Nanobody changes against a SnoaL-like protein

The target is a bacterial SnoaL-like domain-containing protein, possibly a single domain of it: MTPQQLTQAQLDAYNRHDINAFMDNYAEDVLVRLFPSNQVLFSNSADMATYYAKNRFNLPNLHAQLVERLVQGNIVIDKELVTGLGSEPVSVIAMYEVVGTKIKNVWFIQ

Its site combines hydrophobic residues (Leu34, Leu41, Phe42, Leu85, Val90), a loop bearing Ser37 and Gln39, and the helical residues Asp47, Tyr51, Asn55 and Arg56.

The binder starts as this nanobody: QVQLVESGGGLVQPGRSLRLSCAASGYSVSGVWNAWYRQAPGKQRELVASIFLYDNTYYADSVKGRFTISRDNGKNTVYLQMNSLKPEDTAVYYCNVDLYGYWGQGTQVTVSS

Backbone model:
Amino acid sequence: MTPQQLTQAQLDAYNRHDINAFMDNYAEDVLVRLFPSNQVLFSNSADMATYYAKNRFNLPNLHAQLVERLVQGNIVIDKELVTGLGSEPVSVIAMYEVVGTKIKNVWFIQ
Amino acid sequence: QVQLVESGGGLVQPGRSLRLSCAASGYSVSGVWNAWYRQAPGKQRELVASIFLYDNTYYADSVKGRFTISRDNGKNTVYLQMNSLKPEDTAVYYCNVDLYGYWGQGTQVTVSS
């Protein structure tokens, strides 16, 4: 799968609230950080899976609309509008780095 | 309806301490992102402290060793203990829960002679 196909697959799974399909796109040792603080949110897929299952995919109206995608080599940057998370839509920008066949690094822009 | 109620701000002299509280209702602080941000007039909002998985904490360099973030899951409340306050700590302090989720309205901290 191309970097954009992997990123699309995890987005489609997110919108189905399908934790197993979502996590299939991530490396076991995925590193998820904030930018520019570089604070680590998750350093493995097991913690990421537990968090999303309990705090995201439990939300029946959760939906991430892809607003814009940029692709450069193995890097994909998605701007999303997320609804069903709180009382108002939230703008999210995430950068994904694909290594081999999996997403290995993620940065959420602060 | 989720509400975050910040308290504990005020006017204090340099070198003194304050403890900020963020009491959450309608949403659990347990197991999610909890953070304090601050914004001084004419400056961008900055992350001051956060606590997340395994109670791992982060502190901005300007507050390390002086500020401590903590949470009490039983009271559904997040705290910021601010020791050795300096005039440059003067700002509106905002509580944030669940990263993209919820924000308080802010509490003013003024450090001045």

Numbering is sequential along each chain and follows no antibody scheme. All structures and binding outcomes here are computed, not measured. Each candidate is made from the best design so far, the incumbent, and compared with it.

1. Isoleucine replaces both Val32 and Leu99 of the binder, and leucine replaces Tyr100. On the target, Val32 grazes Tyr51 and Asn55, Leu99 meets Leu34, and Tyr100 covers Val90, Val92 and Phe108. Is binding predicted to strengthen or weaken? To weaken. Ile32 rests on target Tyr51, Ile99 shifts to Leu41 and Tyr51 with a backbone hydrogen bond to Arg56, and Leu100 only skims Leu85 and Val90. No single change can be blamed.

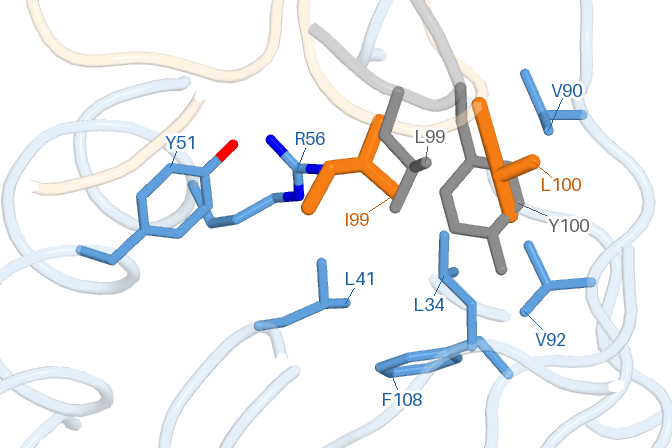
Leucine in place of Tyr100 and isoleucine in place of Leu99 (old side chains gray, new orange), with target Leu34, Tyr51 and Val90 in blue. Throughout, dashed lines are the polar contacts of just the one model drawn; the text counts only contacts that most of the models share.

2. This candidate has isoleucine in place of Val32, tryptophan in place of Tyr58 and valine in place of Gly101. Val32 grazes target Tyr51 and Asn55, Tyr58 lies against Gln39, and Gly101 has no steady partner. What happens to predicted binding? It improves, and all three changes are kept. Ile32 still only grazes, Trp58 spans target Ser37 and Gln39, and Val101 meets Leu85, whose backbone loses a hydrogen bond to binder Tyr102. The added packing may explain the joint gain.

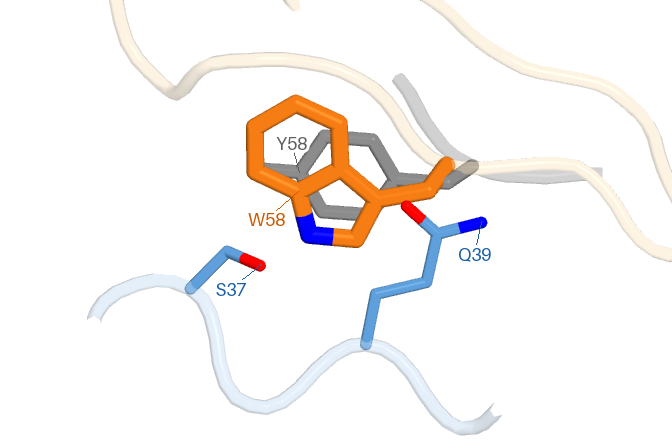
Tryptophan in place of Tyr58, with target Ser37 and Gln39.

3. Valine in place of Asp98 alters a CDR3 residue that forms a salt bridge with target Arg56. Gain, loss or wash? A large predicted loss. No reliable bound arrangement emerges, probably because valine cannot pair with arginine's positive charge.

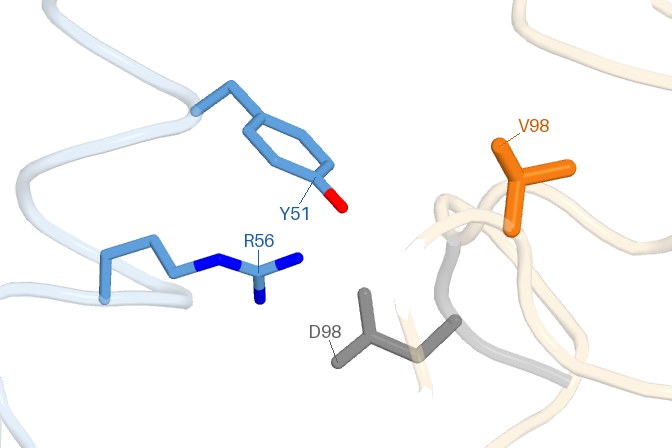
Valine in place of Asp98, drawn on the incumbent's pose with target Tyr51 and Arg56.

4. Binder Leu99 now only brushes target Leu34, Leu41 and Arg56. Does isoleucine in its place improve on the incumbent? No, predicted binding is on a par, and leucine stays. Ile99 settles against target Leu34, apparently adding little.

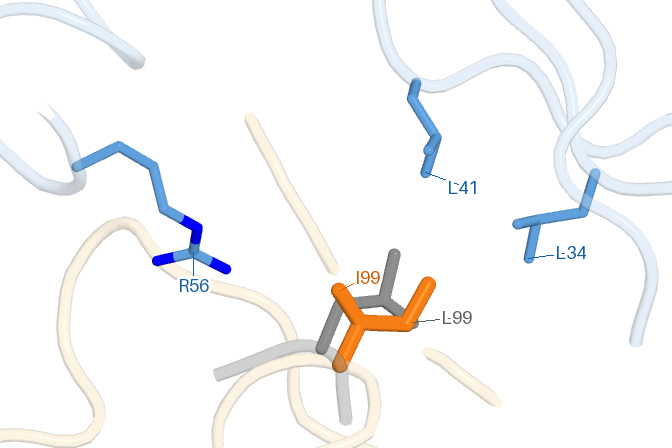
Isoleucine in place of Leu99, with target Leu34, Leu41 and Arg56.

5. Phe52 in CDR2 nestles against target Leu41, Phe42 and Tyr51. Does lysine in its place weaken or strengthen the grip? It strengthens the modelled grip and is kept. Lys52 lies along target Gln39 and hydrogen-bonds to it, while binder Leu53 gains contact with target Asp47. A flexible chain ending in a hydrogen-bond donor seems to suit the glutamine's amide.

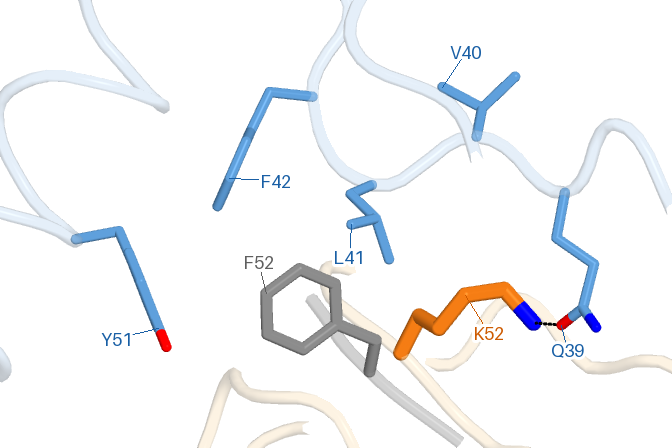
Lysine in place of Phe52, with target Gln39, Leu41, Phe42 and Tyr51.

6. Alanine replaces Tyr27, histidine replaces Leu53 and threonine replaces Asp98. On the target, Tyr27 hydrogen-bonds to Asn55, Leu53 touches Phe42 and Asp47, and Asp98 bonds with Tyr51 and Arg56. Is binding predicted to strengthen or weaken? To weaken greatly, with no dependable placement of the binder. Losing Asp98's charge is a plausible cause, given candidate 3, though the other changes may contribute.

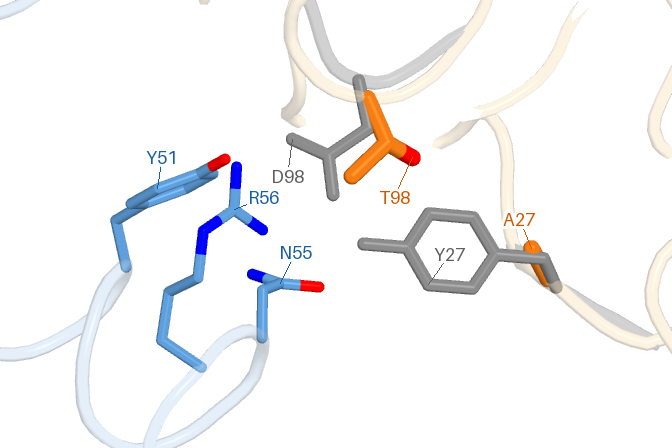
Threonine in place of Asp98 and alanine in place of Tyr27, drawn on the incumbent's pose with target Tyr51, Asn55 and Arg56.

7. Tryptophan replaces Tyr27, aspartate replaces Lys52 and phenylalanine replaces Leu99, residues that contact target Asn55, Gln39 and Leu34 respectively. The effect on predicted binding? It is badly impaired. Phe99 reaches target Leu34, Leu41 and Phe108, but Trp27 has no steady partner and Asp52 merely grazes Val40. The lost hydrogen bonds to Asn55 and Gln39 may outweigh the extra packing.

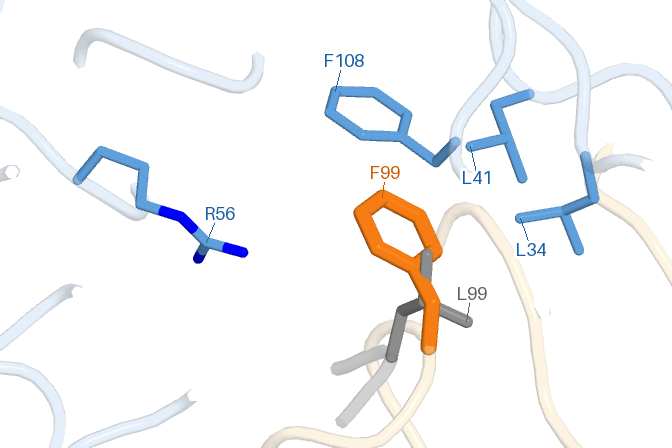
Phenylalanine in place of Leu99, with target Leu34, Leu41 and Phe108.

8. Trp33 in CDR1 covers target Leu34, Gln39 and Leu41. Is tyrosine in its place a gain, loss or wash? A large predicted loss, leaving the complex uncertain. The smaller ring probably covers this patch too poorly in this incumbent.

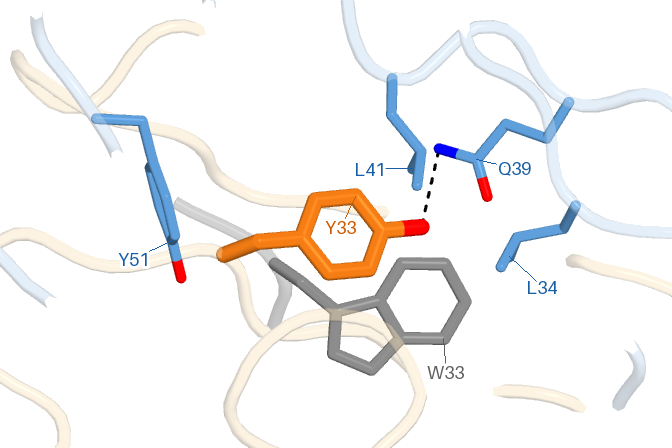
Tyrosine in place of Trp33, with target Leu34, Gln39 and Leu41.

9. Binder Leu99 now rests on target Leu34. Does isoleucine in its place improve on this incumbent? No, predicted binding declines sharply. Ile99 moves to target Leu41 and Tyr51, binder Leu53 leaves Asp47, and binder Tyr102 regains its bond to Leu85. The same change is neutral alongside Phe52, so its effect appears to depend on position 52.

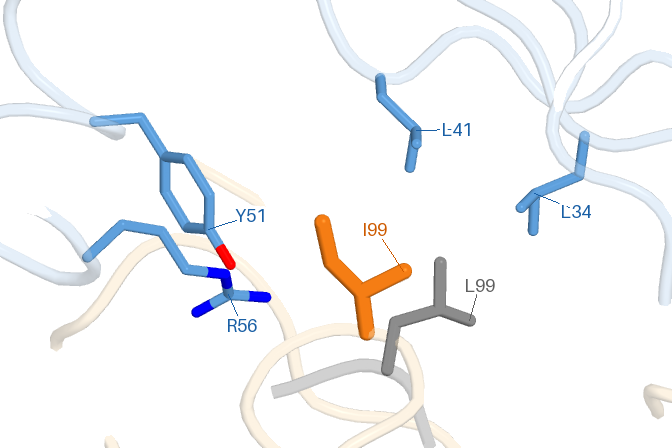
Isoleucine in place of Leu99, with target Leu34, Leu41 and Tyr51.

10. Tyrosine replaces both Trp33 and Trp58, and phenylalanine replaces Lys52. All three old residues touch target Gln39, with Trp33 also on Leu34 and Leu41, and Trp58 on Ser37. Does the grip loosen or tighten? It is predicted to loosen. Tyr33 keeps tryptophan's partners and hydrogen-bonds to Gln39, Phe52 regains its original contacts, and Tyr58 misses Ser37. The loss is milder than with Tyr33 alone, perhaps because Phe52 supplies compensating packing.

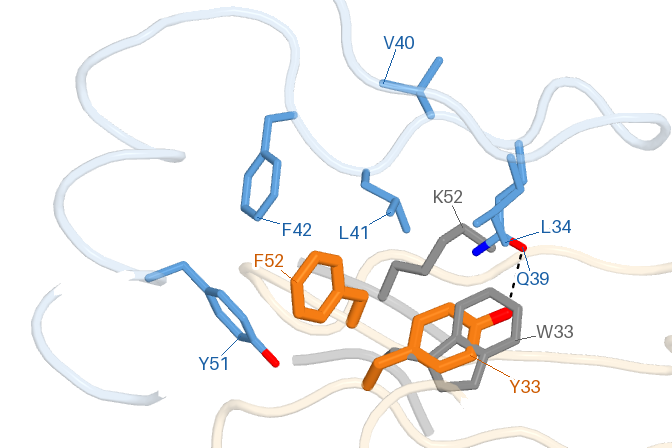
Tyrosine in place of Trp33 and phenylalanine in place of Lys52, with target Leu34, Gln39, Leu41 and Phe42.

11. Binder Tyr27 hydrogen-bonds to target Asn55. Is glutamine in its place predicted to strengthen or weaken binding? Neither; it stays about the same, and tyrosine remains. Gln27 scarcely reaches Asn55, suggesting that this bond contributes little.

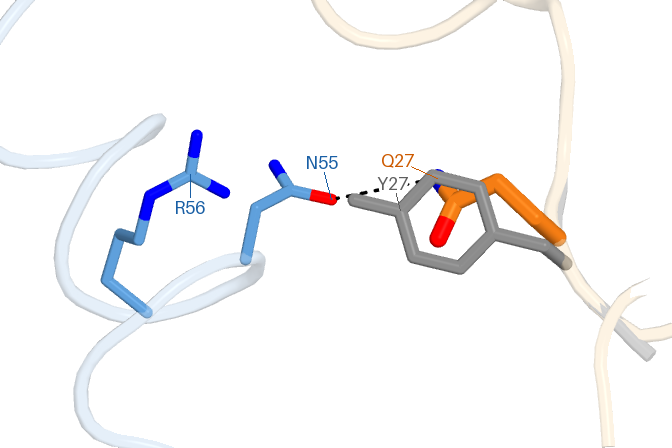
Glutamine in place of Tyr27, with target Asn55 and Arg56.

12. Leucine in place of Trp33 alters the residue covering target Leu34, Gln39 and Leu41. How does predicted binding respond? It suffers severely, and the binder finds no convincing position. Hydrophobicity alone seems insufficient without the broad, flat ring.

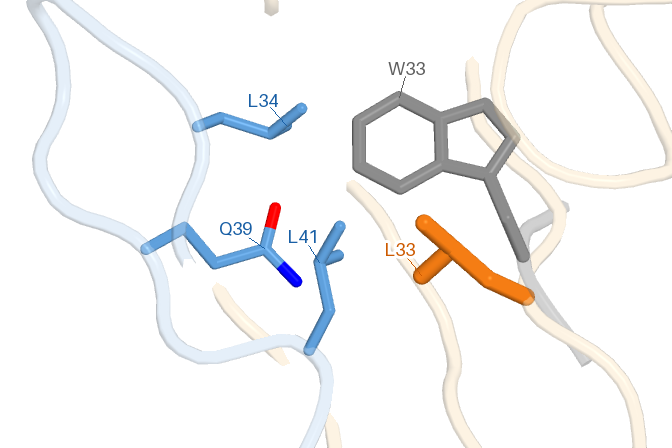
Leucine in place of Trp33, with target Leu34, Gln39 and Leu41.

13. Tyr54 in CDR2 leans on target Asp47 and hydrogen-bonds to it. Is phenylalanine in its place a gain, loss or wash? A large predicted loss, with no trustworthy bound structure. Only the hydroxyl is removed, so its bond to the carboxylate is probably crucial.

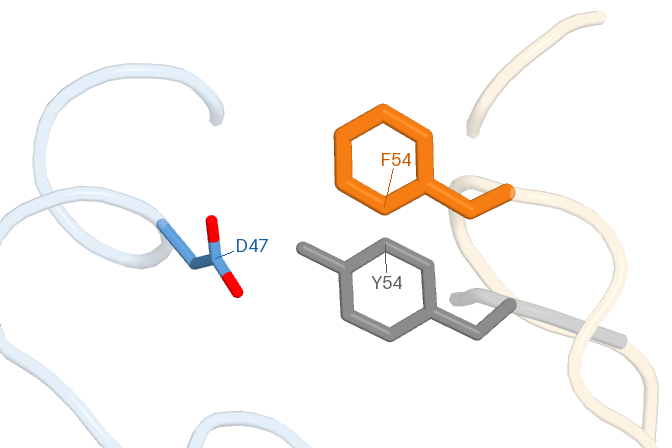
Phenylalanine in place of Tyr54, with target Asp47.

14. Tyr100 in CDR3 sits against target Val90 and Val92. Does asparagine in its place improve on the incumbent? Yes, predicted binding improves, and the change is kept. Asn100 only brushes Val90, so the contacts do not explain the gain.

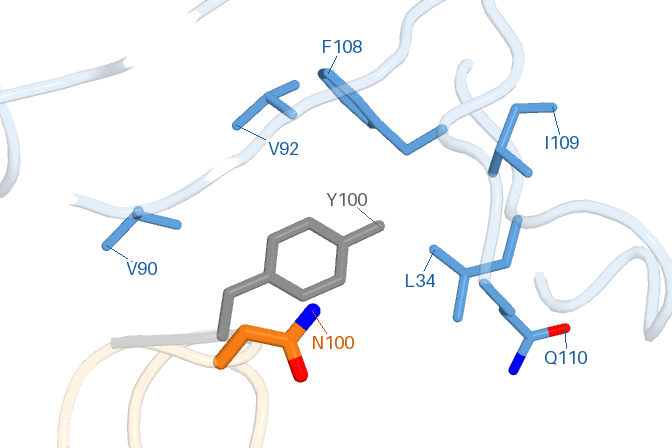
Asparagine in place of Tyr100, with target Val90, Val92 and Phe108.

15. Binder Tyr54 still touches and hydrogen-bonds to target Asp47. Does glutamate in its place weaken or strengthen the grip? It greatly weakens the modelled grip, and no clear binding mode emerges. Glutamate removes both ring and donor, and probably repels the aspartate.

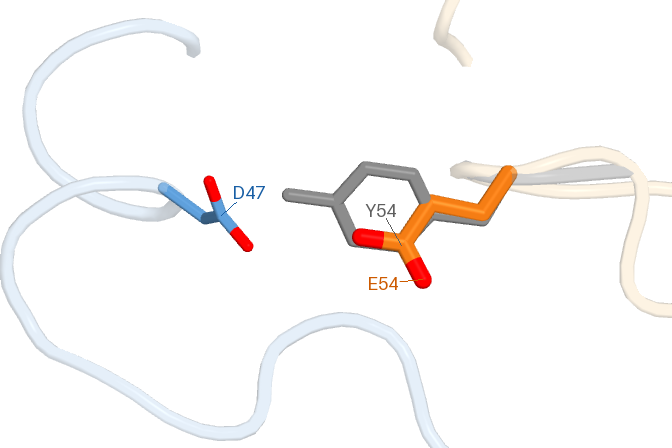
Glutamate in place of Tyr54, drawn on the incumbent's pose with target Asp47.

16. Binder Val101 presses against target Leu85. Is threonine in its place predicted to strengthen or weaken binding? To weaken it greatly, leaving the binder's position uncertain. The shapes are similar, so the likely problem is a hydroxyl where the leucine favors a methyl group.

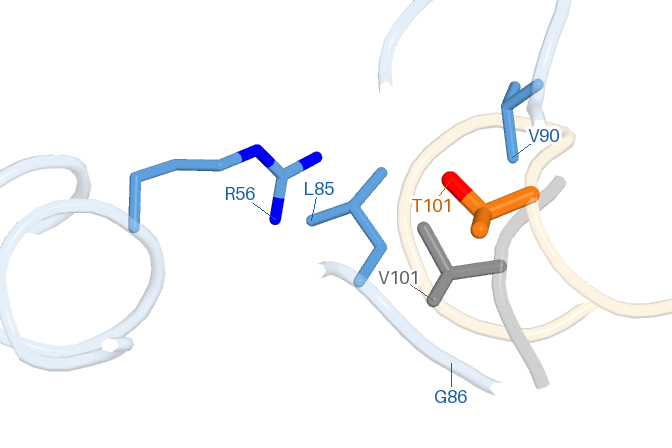
Threonine in place of Val101, with target Leu85, Gly86 and Val90.

The best design is candidate 14, which carries Ile32, Lys52, Trp58, Asn100 and Val101. Its interface is confidently modelled, and it is predicted to bind far better than the starting nanobody. Its sequence is: QVQLVESGGGLVQPGRSLRLSCAASGYSVSGIWNAWYRQAPGKQRELVASIKLYDNTWYADSVKGRFTISRDNGKNTVYLQMNSLKPEDTAVYYCNVDLNVYWGQGTQVTVSS

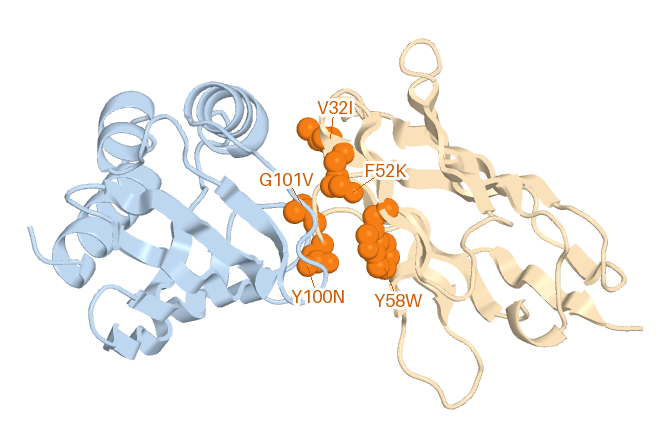
The final complex, with the target pale blue, the binder pale orange and side chains that differ from the start as orange spheres.

For this target, the predictions favor a binder with four anchors: tryptophan at 33 over target Leu34, Gln39 and Leu41; tyrosine at 54 offering its hydroxyl to Asp47; aspartate at 98 pairing with Arg56 and Tyr51; and nonpolar valine at 101 against Leu85. They also favor lysine at 52 beside target Gln39 and, for unclear reasons, asparagine over tyrosine at 100. Binder Ile32 and Trp58 add packing on target Tyr51 and Ser37 respectively, though neither is tested alone, and position 27 tolerates glutamine.

The predictions argue against shrinking binder Trp33, removing the hydroxyl at 54 or putting an acid there, neutralizing Asp98, and making position 101 polar. Leucine is the safer choice at 99, where even isoleucine can be costly once position 52 holds lysine.